The surface covered by this antibody Fv is a helical face of a phage gp6-like head-tail connector protein. It mixes nonpolar side chains with polar and charged ones, most of them near the C-terminal end of the sequence.

Target sequence: MENENIKSIVEEVKEYLNITWIEEDAKIEKMVVRGINYLENEIAGIALDFKDNFNRELLFNYCRYVRNNAIEYFEENFSKELFRLQIKSAANEVTKI

Starting Fv: VH: QVQLQESGPGLVAPSQSLSITCTVSGFSITKDPFNWVRQPPGKGLEWLGMILIFGAPDYNSALKSRLSISKDNSKSQVFLKMNSLHTDDTARYYCARLRLLDFDYWGQGTTLTVSS VL: DIVLTQSPASLSASVGETVTITCRASGNIDNALAWYQQKQGKSPQLLVYYASYLADGVPSRFSGSGSGTQYSLKINSLQPEDFGSYYCQHLYDVPLTFGGGTKLEIK

Predicted starting complex, target first:
């Protein structure tokens, strides 16, 4: 279920960001949902598997940039990774047919 | 109708700079990377670099110090600049769209001759 | 940087023959490889993407194959319009390098 995946991702993001308290859980969940939507709809054009380490790491860095008020630099600093995500996603779509 | 059209100076002296413009019509340049490729007379294709959808460039490592690639989304234009030209830079210069897994549209190319 | 070694550099064949052009990558490119045909004085045109998928309008006598580091373009029953140069390109990672090319001449 999508909700279970999001909760698991939120716990991983908290660990990545060294957040041990629960008071920010709703804020982090919104950040995670925003990051997933961005990576799937604006970059890849398809649904993504966040069990994949490359996809997961990219989501974690998105969240880190959002939390540190640096999101305007994310696309520039991760241009190569975002390009690879697009290529990888296109390759996955081709092989499903 | 989809078109990529390169325009440039044609003839340039050594040590000067090149500017080539790729004008794109028939689709938006905001959704796909655009690439520069050159071909010296009688030789193969050499990838020069690209501009990613968010405006970050990446370059052929051997030429990186002399290249600058940029774009203007509002004008539907992609730009190539190359400094410190040598006669070895004589080639036909192409722009090409990267569409997911390949370069699907190429311009006709524009010839640059570097000569005294 | 991934280097593509294309062979042969030139090839002569008769109409009706079958030819194979190879492209070897210096590292795994996971089928992110395209083949292009370039006729004299023209821009390159896509033949094959993702190692084995034909571009729209490309005759079925063309086929691509391979995986990992080794790839091939096969042309069955050569036609007069097939002469020209052929290039492989990988799209696995930047730089998006090309092979050195194969010039195909029809006898």
């Amino acid at each position: 279920m999508e909700n279970e995946n999001i909760k698991s991702i939120v716990e991983e993001v908290k660990e990545y960001l060294n957040i041990t308290w629960i008071e920010e859980d709703a804020k982090i969940e919104k950040m995670v949902v925003r990051g997933i939507n961005y990576l799937e709809n604006e970059i890849a054009g398809i649904a993504l598997d966040f069990k994949d380490n490359f996809n997961r790491e990219l989501l974690f860095n998105y969240c880190r940039y959002v939390r540190n008020n640096a999101i305007e630099y994310f696309e520039e600093n991760f241009s190569k990774e975002l390009f690879r995500l697009q290529i990888k996603s296109a390759a996955n779509e081709v092989t499903k047919i | 109708q989809v078109q990529l059209q390169e325009s440039g100076p044609g003839l340039v002296a050594p040590s000067q700079s090149l500017s080539i413009t790729c004008t794109v019509s028939g689709f938006s340049i905001t959704k796909d990377p655009f690439n520069w490729v050159r071909q010296p007379p009688g030789k193969g294709l050499e990838w020069l670099g690209m501009i990613l959808i968010f405006g970050a460039p990446d370059y052929n490592s051997a030429l990186k110090s002399r290249l600058s690639i940029s774009k203007d989304n509002s004008k539907s234009q992609v730009f190539l600049k190359m400094n410190s030209l040598h006669t070895d830079d004589t080639a036909r210069y192409y722009c090409a769209r990267l569409r997911l897994l390949d370069f699907d549209y190429w311009g006709q190319g524009t010839t640059l001759t570097v000569s005294s | 940087d991934i280097v593509l070694t294309q062979s042969p550099a030139s090839l002569s064949a008769s109409v009706g023959e079958t030819v194979t052009i190879t492209c070897r990558a210096s590292g795994n490119i996971d089928n992110a490889l395209a083949w292009y045909q370039q006729k004299q004085g023209k821009s390159p045109q896509l033949l094959v993407y993702y190692a084995s998928y034909l571009a729209d309008g490309v005759p079925s006598r063309f086929s691509g194959s391979g995986s990992g580091t080794q790839y091939s373009l096969k042309i069955n029953s050569l036609q007069p319009e097939d002469f020209g140069s052929y290039y492989c390109q990988h799209l696995y990672d930047v730089p998006l390098t090309f092979g050195g090319g194969t010039k195909l001449e029809i006898k």

Residues are numbered sequentially along each chain, and those of the binder are labelled VH or VL. All structures and binding effects here were predicted, so experiments might show something different. Each variant was built on the incumbent, the best design up to that point. The starting Fv had no reliably modelled position on the target.

## Variant 1: VH M50E

With VH M50E, the binder ended up with weaker predicted binding. A nonpolar methionine in CDR-H2 had become an acid, but neither design docked convincingly, so no contact could explain the difference.

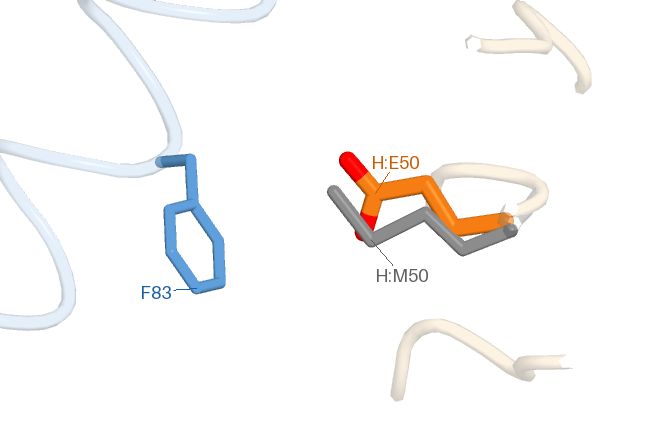
VH M50E near target F83, with the old binder laid onto the new pose, the old side chain gray, the new one orange and the target's residues blue. In every panel, a dashed line is a polar contact in that particular model; some don't hold up in repeat predictions, and the text doesn't count them.

## Variant 2: VL L96K

Introducing VL L96K brought a decline in predicted binding. The mutation put a positive charge in place of a CDR-L3 leucine. Burying a charge is generally costly, but the placement remained too uncertain to say whether that happened here.

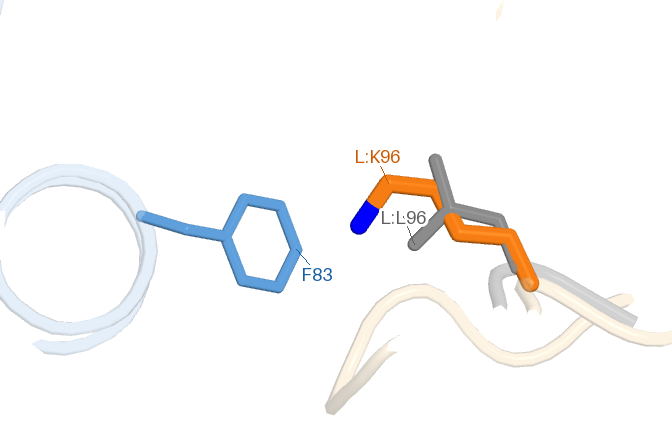
VL L96K near target F83, with the old binder laid onto the new pose.

## Variant 3: VH F54K, L101D; VL Y50I, V94W

The variant carrying VH F54K, VH L101D, VL Y50I and VL V94W was predicted to be a worse binder than the incumbent. Two nonpolar VH side chains became charged, while CDR-L2 lost a ring and CDR-L3 gained one. No dependable complex emerged, and the effects could not be separated.

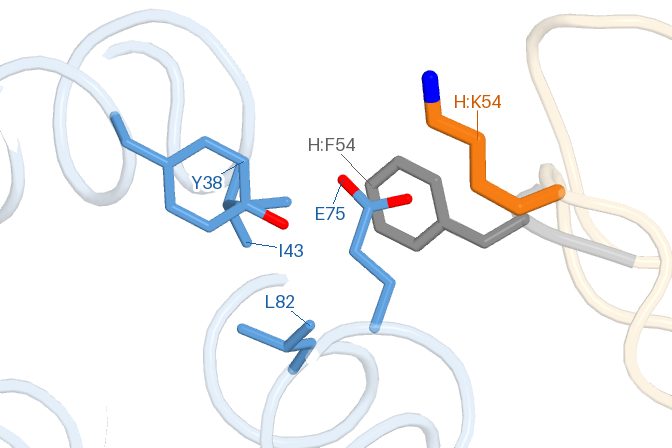
VH F54K with target Y38, I43, E75 and L82.

## Variant 4: VH L101Y; VL D30N, A55E, Y92L

With VH L101Y and VL D30N, A55E and Y92L, predicted binding went down. These mutations added a ring to CDR-H3, removed one from CDR-L3 and moved a negative charge from CDR-L1 to CDR-L2. Again there were no trustworthy contacts to interpret, and the starting Fv remained the incumbent.

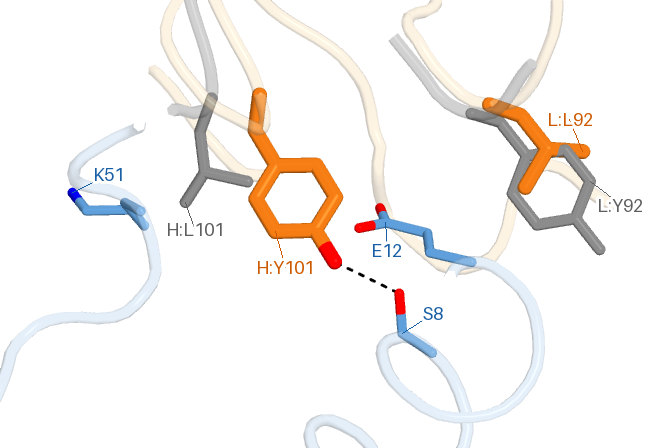
VH L101Y and VL Y92L, with target S8, E12 and K51 and the old binder laid onto the new pose.

## Variant 5: VH I53N; VL D93Q

The prediction for VH I53N with VL D93Q was a large gain in binding. The Fv now settled into a defined position. In CDR-H2, VH N53 formed a hydrogen bond with target Q86, something an isoleucine side chain cannot do. In CDR-L3, the neutral VL Q93 only grazed target F83. The new bond was a plausible contributor, although neither mutation was tested alone. Both were carried forward.

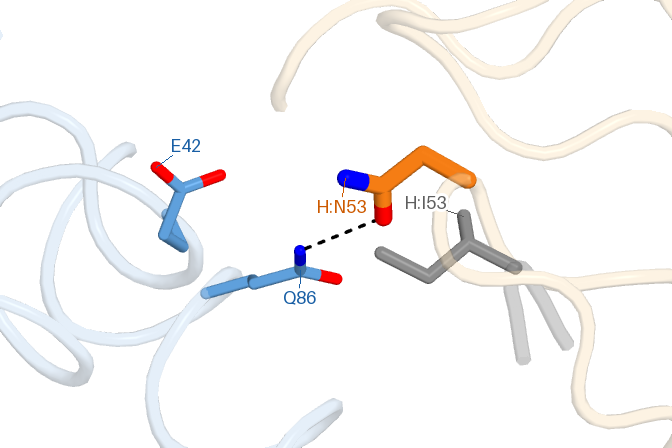
VH I53N with target E42 and Q86.

## Variant 6: VL Y92F

With VL Y92F, the binder was expected to bind about as well as before. Both aromatic side chains lay against target R84 from CDR-L3, and VL F92 also showed a backbone hydrogen bond to it. The tyrosine hydroxyl therefore appeared dispensable. The incumbent was retained.

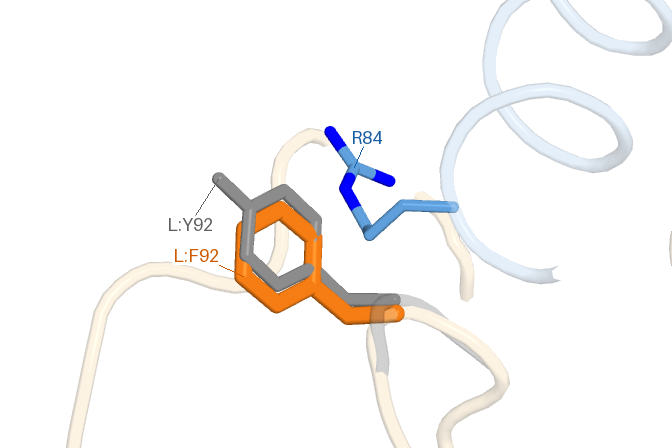
VL Y92F with target R84.

## Variant 7: VH L101F; VL A32W

Introducing VH L101F and VL A32W produced a steep decline in predicted binding. VH L101 in CDR-H3 had rested against target I87, A90 and V94, while VL A32 in CDR-L1 had just reached target I87. With both enlarged, the Fv no longer docked reliably. Either ring, or the pair, may have crowded this nonpolar patch.

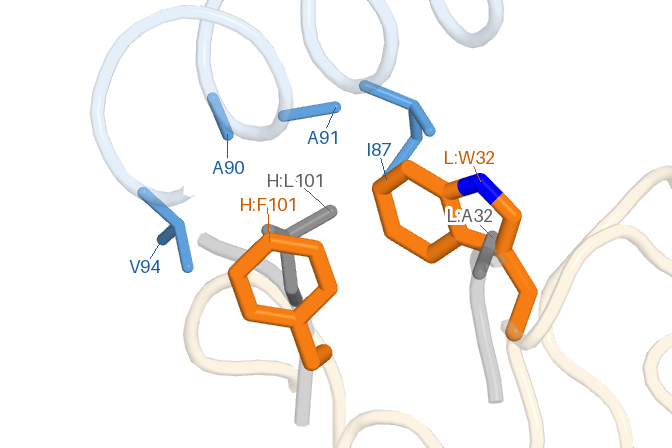
VH L101F and VL A32W with target I87, A90, A91 and V94.

## Variant 8: VL Y50T, V94I

The VL Y50T, V94I variant was modelled as a far worse binder than the incumbent. VL Y50 in CDR-L2 had covered target A91, V94 and T95, and VL V94 in CDR-L3 had met target F83. The variant's placement became uncertain. Threonine probably could not replace the broad tyrosine ring, though the larger isoleucine may also have interfered.

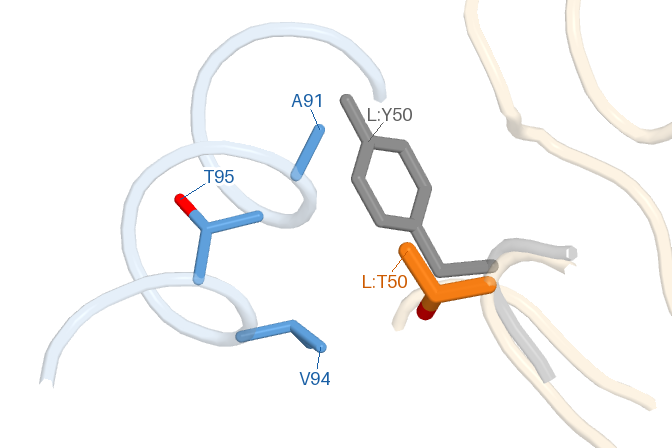
VL Y50T with target A91, V94 and T95.

## Variant 9: VH F54M, L98M; VL Y49H, Y50R

With VH F54M, VH L98M, VL Y49H and VL Y50R, predicted binding fell sharply. VH F54 in CDR-H2 had nestled among target I43, E75 and L82, and VH L98 in CDR-H3 had touched target F83. Framework residue VL Y49 had joined VL Y50 against target V94. So much packing was altered at once that the loss of a defined complex could not be traced to one mutation.

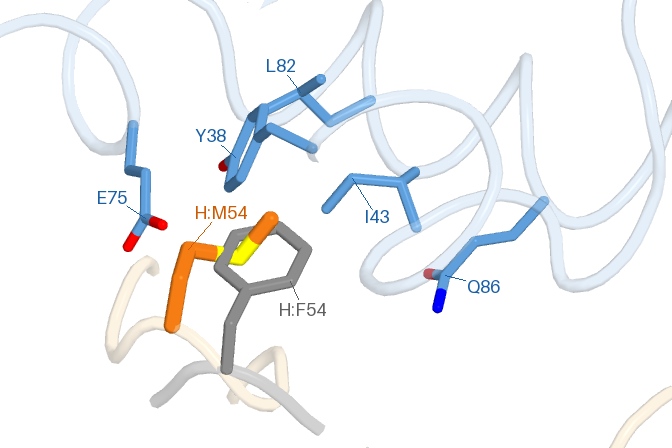
VH F54M with target Y38, I43, E75, L82 and Q86.

## Variant 10: VL Y50E

The prediction for VL Y50E was a large loss of binding. This mutation alone was enough to leave the Fv without a credible placement. Target A91, V94 and T95 offered no positive charge to pair with glutamate. Since the variants carrying threonine or arginine here had also fared badly, the likeliest common cause was the missing ring.

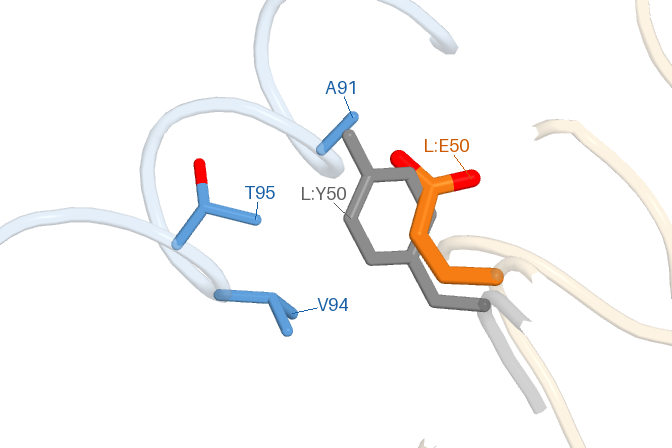
VL Y50E with target A91, V94 and T95.

## Variant 11: VH L101I; VL Y49W

With VH L101I and VL Y49W, the binder ended up with much weaker predicted binding. VH I101 kept the leucine's contact with target I87 but lost target A90 and V94. VL W49 still touched target V94, whereas VL Y50 no longer did. Elsewhere, VL Y92 gained a hydrogen bond to target R84 and VL V94 reached target K80. These additions apparently did not make up for poorer packing around target V94.

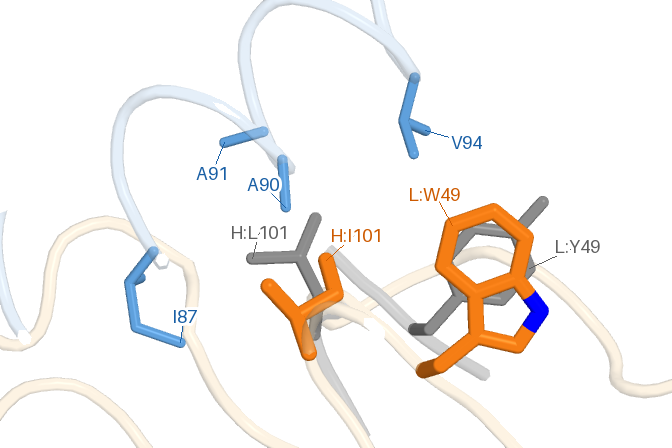
VH L101I and VL Y49W with target I87, A90, A91 and V94.

## Variant 12: VH L52I, L100I, L101Y; VL Y92L

Introducing VH L52I, L100I and L101Y with VL Y92L caused a large decline in predicted binding. VH L52 in CDR-H2 had lain against target S79 and F83, and VH L100 in CDR-H3 against target A90. Isoleucine branches closer to the backbone and may have fitted these sites differently. The variant also put a ring at VH 101 and removed the one beside target R84. Its docking was too doubtful to distinguish these explanations.

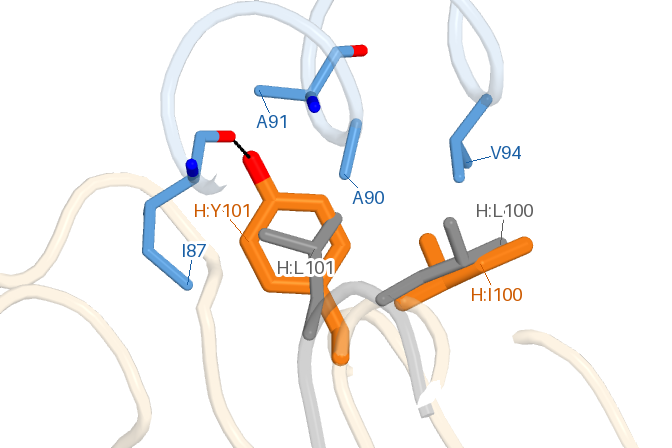
VH L101Y and L100I with target I87, A90, A91 and V94.

## Variant 13: VH L52S, F54A, L101F; VL L91I

The variant with VH L52S, F54A and L101F and VL L91I was predicted to bind far worse than the incumbent. No reliable complex remained. Serine and alanine removed much of the CDR-H2 surface that had met target I43, L82 and F83, and the ring at VH 101 may have fitted poorly. VL L91 in CDR-L3 had only brushed target F83 and I87, and the effect of changing it was unclear.

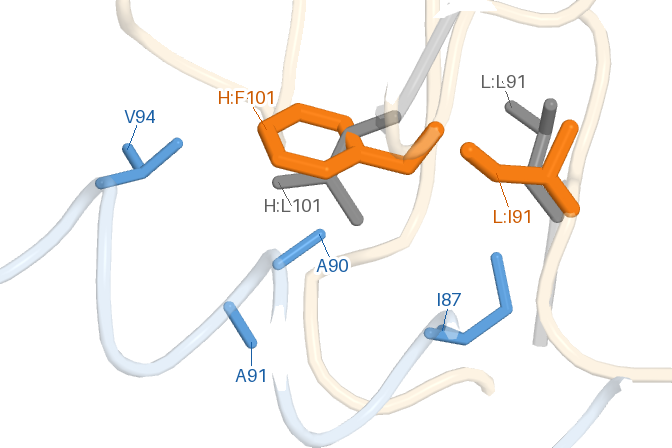
VH L101F and VL L91I with target I87, A90, A91 and V94.

## Variant 14: VH D58E

With VH D58E, predicted binding went up. The CDR-H2 aspartate had formed a hydrogen bond with target S79 and a salt bridge with target K80. Glutamate preserved both and also lay against the lysine, while VH F54 gained contact with target S79. The extra methylene seemed to improve the fit without sacrificing the charge pair. This variant became the incumbent.

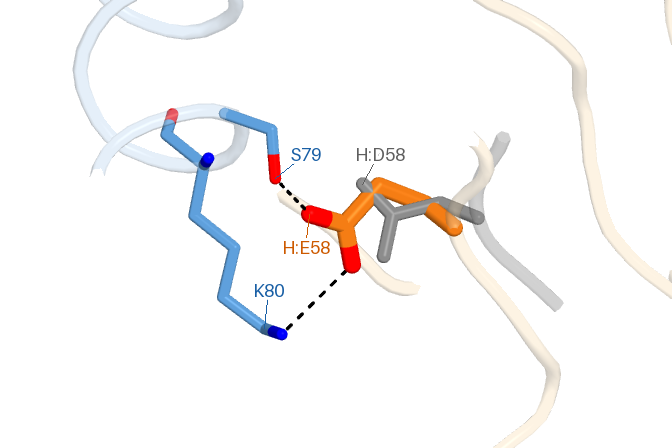
VH D58E with target S79 and K80.

## Variant 15: VH L100G; VL Y53R, L91I, Y92F

The prediction for VH L100G with VL Y53R, L91I and Y92F was a gain in binding. In CDR-L2, VL R53 kept the tyrosine's contact with target V94 and added a hydrogen bond to its backbone. VL I91 sat more firmly against target I87 than leucine had. VH G100 gave up packing against target A90, only skimming it and target I87.

VL F92 kept the ring contact and backbone hydrogen bond that tyrosine made with target R84 in the incumbent, consistent with its earlier neutral result. The new bond and firmer packing may have supplied the gain, but neither was isolated. All four mutations were carried forward.

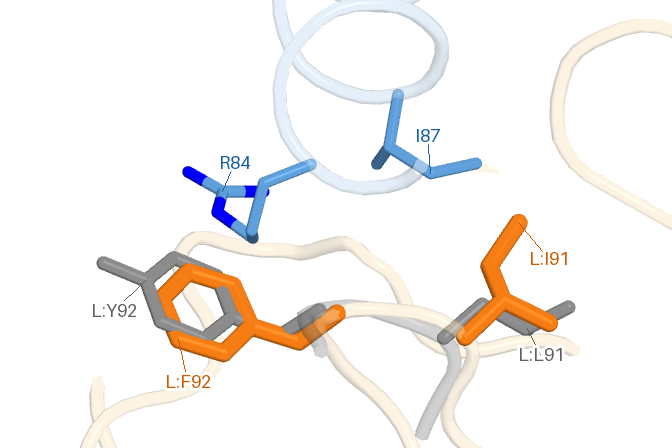
VL Y92F and L91I with target R84 and I87.

## Variant 16: VH L52F, N53I, E58D; VL Q93D

With VH L52F, N53I and E58D and VL Q93D, the binder ended up with far weaker predicted binding. Three of these mutations restored starting residues. VH I53 lost the hydrogen bond to target Q86. VH D58 kept the salt bridge with target K80 but lost the packing against it and the bond to target S79, from which VH F54 also withdrew.

VL D93 formed a salt bridge with target R84, where glutamine had simply leaned against it, yet VL F92 lost both its packing and its backbone bond there. VH F52 extended to target K80, and VH P33 met target F83. Evidently the new contacts did not compensate for those lost.

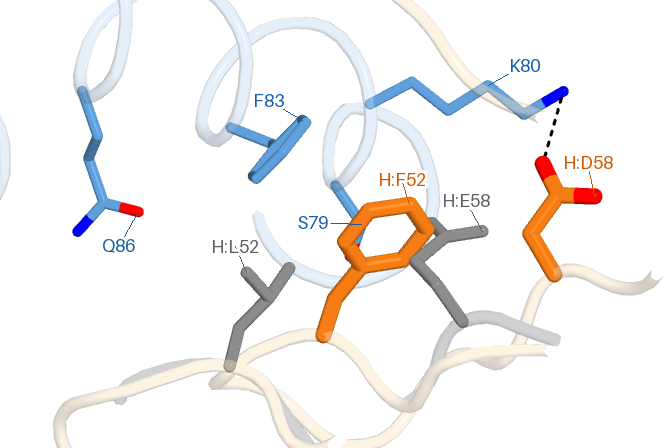
VH L52F and E58D with target S79, K80, F83 and Q86.

## Variant 17: VL A32V

Introducing VL A32V brought no appreciable shift in predicted binding. Valine made fuller contact with target I87 than alanine had, so the contacts did not explain the flat result. The mutation was not adopted.

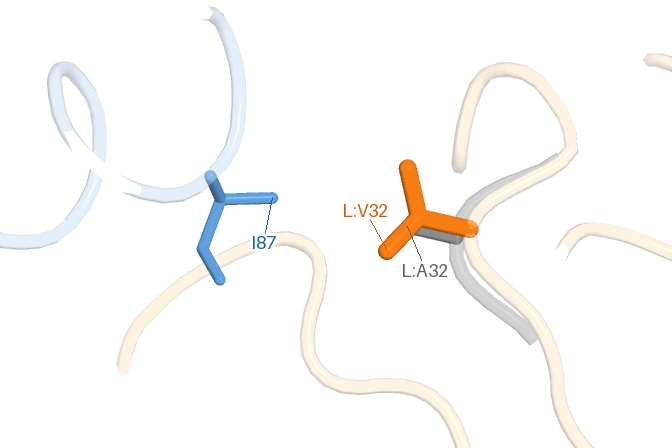
VL A32V with target I87.

## What the target favored

The best design was variant 15, which had a confidently modelled interface and far better predicted binding than the start. It carried VH I53N, D58E and L100G, and VL Y53R, L91I, Y92F and D93Q.

Final Fv: VH: QVQLQESGPGLVAPSQSLSITCTVSGFSITKDPFNWVRQPPGKGLEWLGMILNFGAPEYNSALKSRLSISKDNSKSQVFLKMNSLHTDDTARYYCARLRGLDFDYWGQGTTLTVSS VL: DIVLTQSPASLSASVGETVTITCRASGNIDNALAWYQQKQGKSPQLLVYYASRLADGVPSRFSGSGSGTQYSLKINSLQPEDFGSYYCQHIFQVPLTFGGGTKLEIK

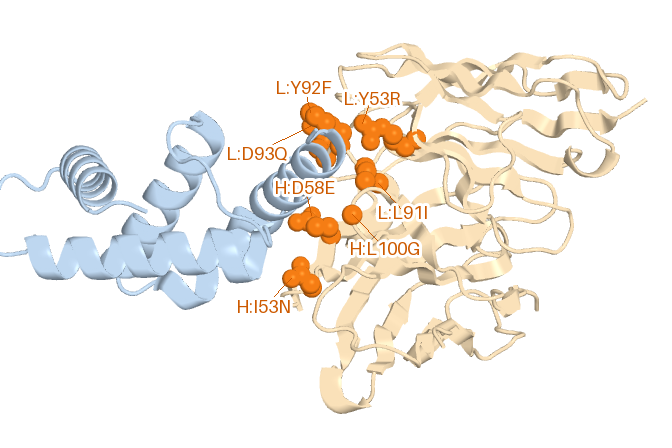
The whole final complex, with the target pale blue, the binder pale orange and side chains that differ from the start as orange spheres.

The predictions favored nonpolar cover along the helical face. VH M50, L52 and L98 and VL V94 and L96 surrounded target F83, while VH F54 filled the site by target I43 and L82. Further along, VL I91 met target I87, VH L101 met target A90 and V94, and the ring of VL Y50 spanned target A91, V94 and T95.

Around this packing, the models favored well-placed polar partners. Glutamate at VH 58 suited target S79 and K80 better than aspartate. An amide at VH 53 paired with target Q86, and arginine at VL 53 with the backbone of target V94, though both arrived with other mutations. Beside target R84, either aromatic residue served at VL 92, with glutamine at VL 93.

The clearest change to avoid was replacing the VL Y50 ring with an acid. Every variant that altered VH L101 or F54 also had weaker predicted binding, although always with other mutations present. Overall, the predictions favored preserving the close nonpolar fit and adding polar contacts only where they left it intact.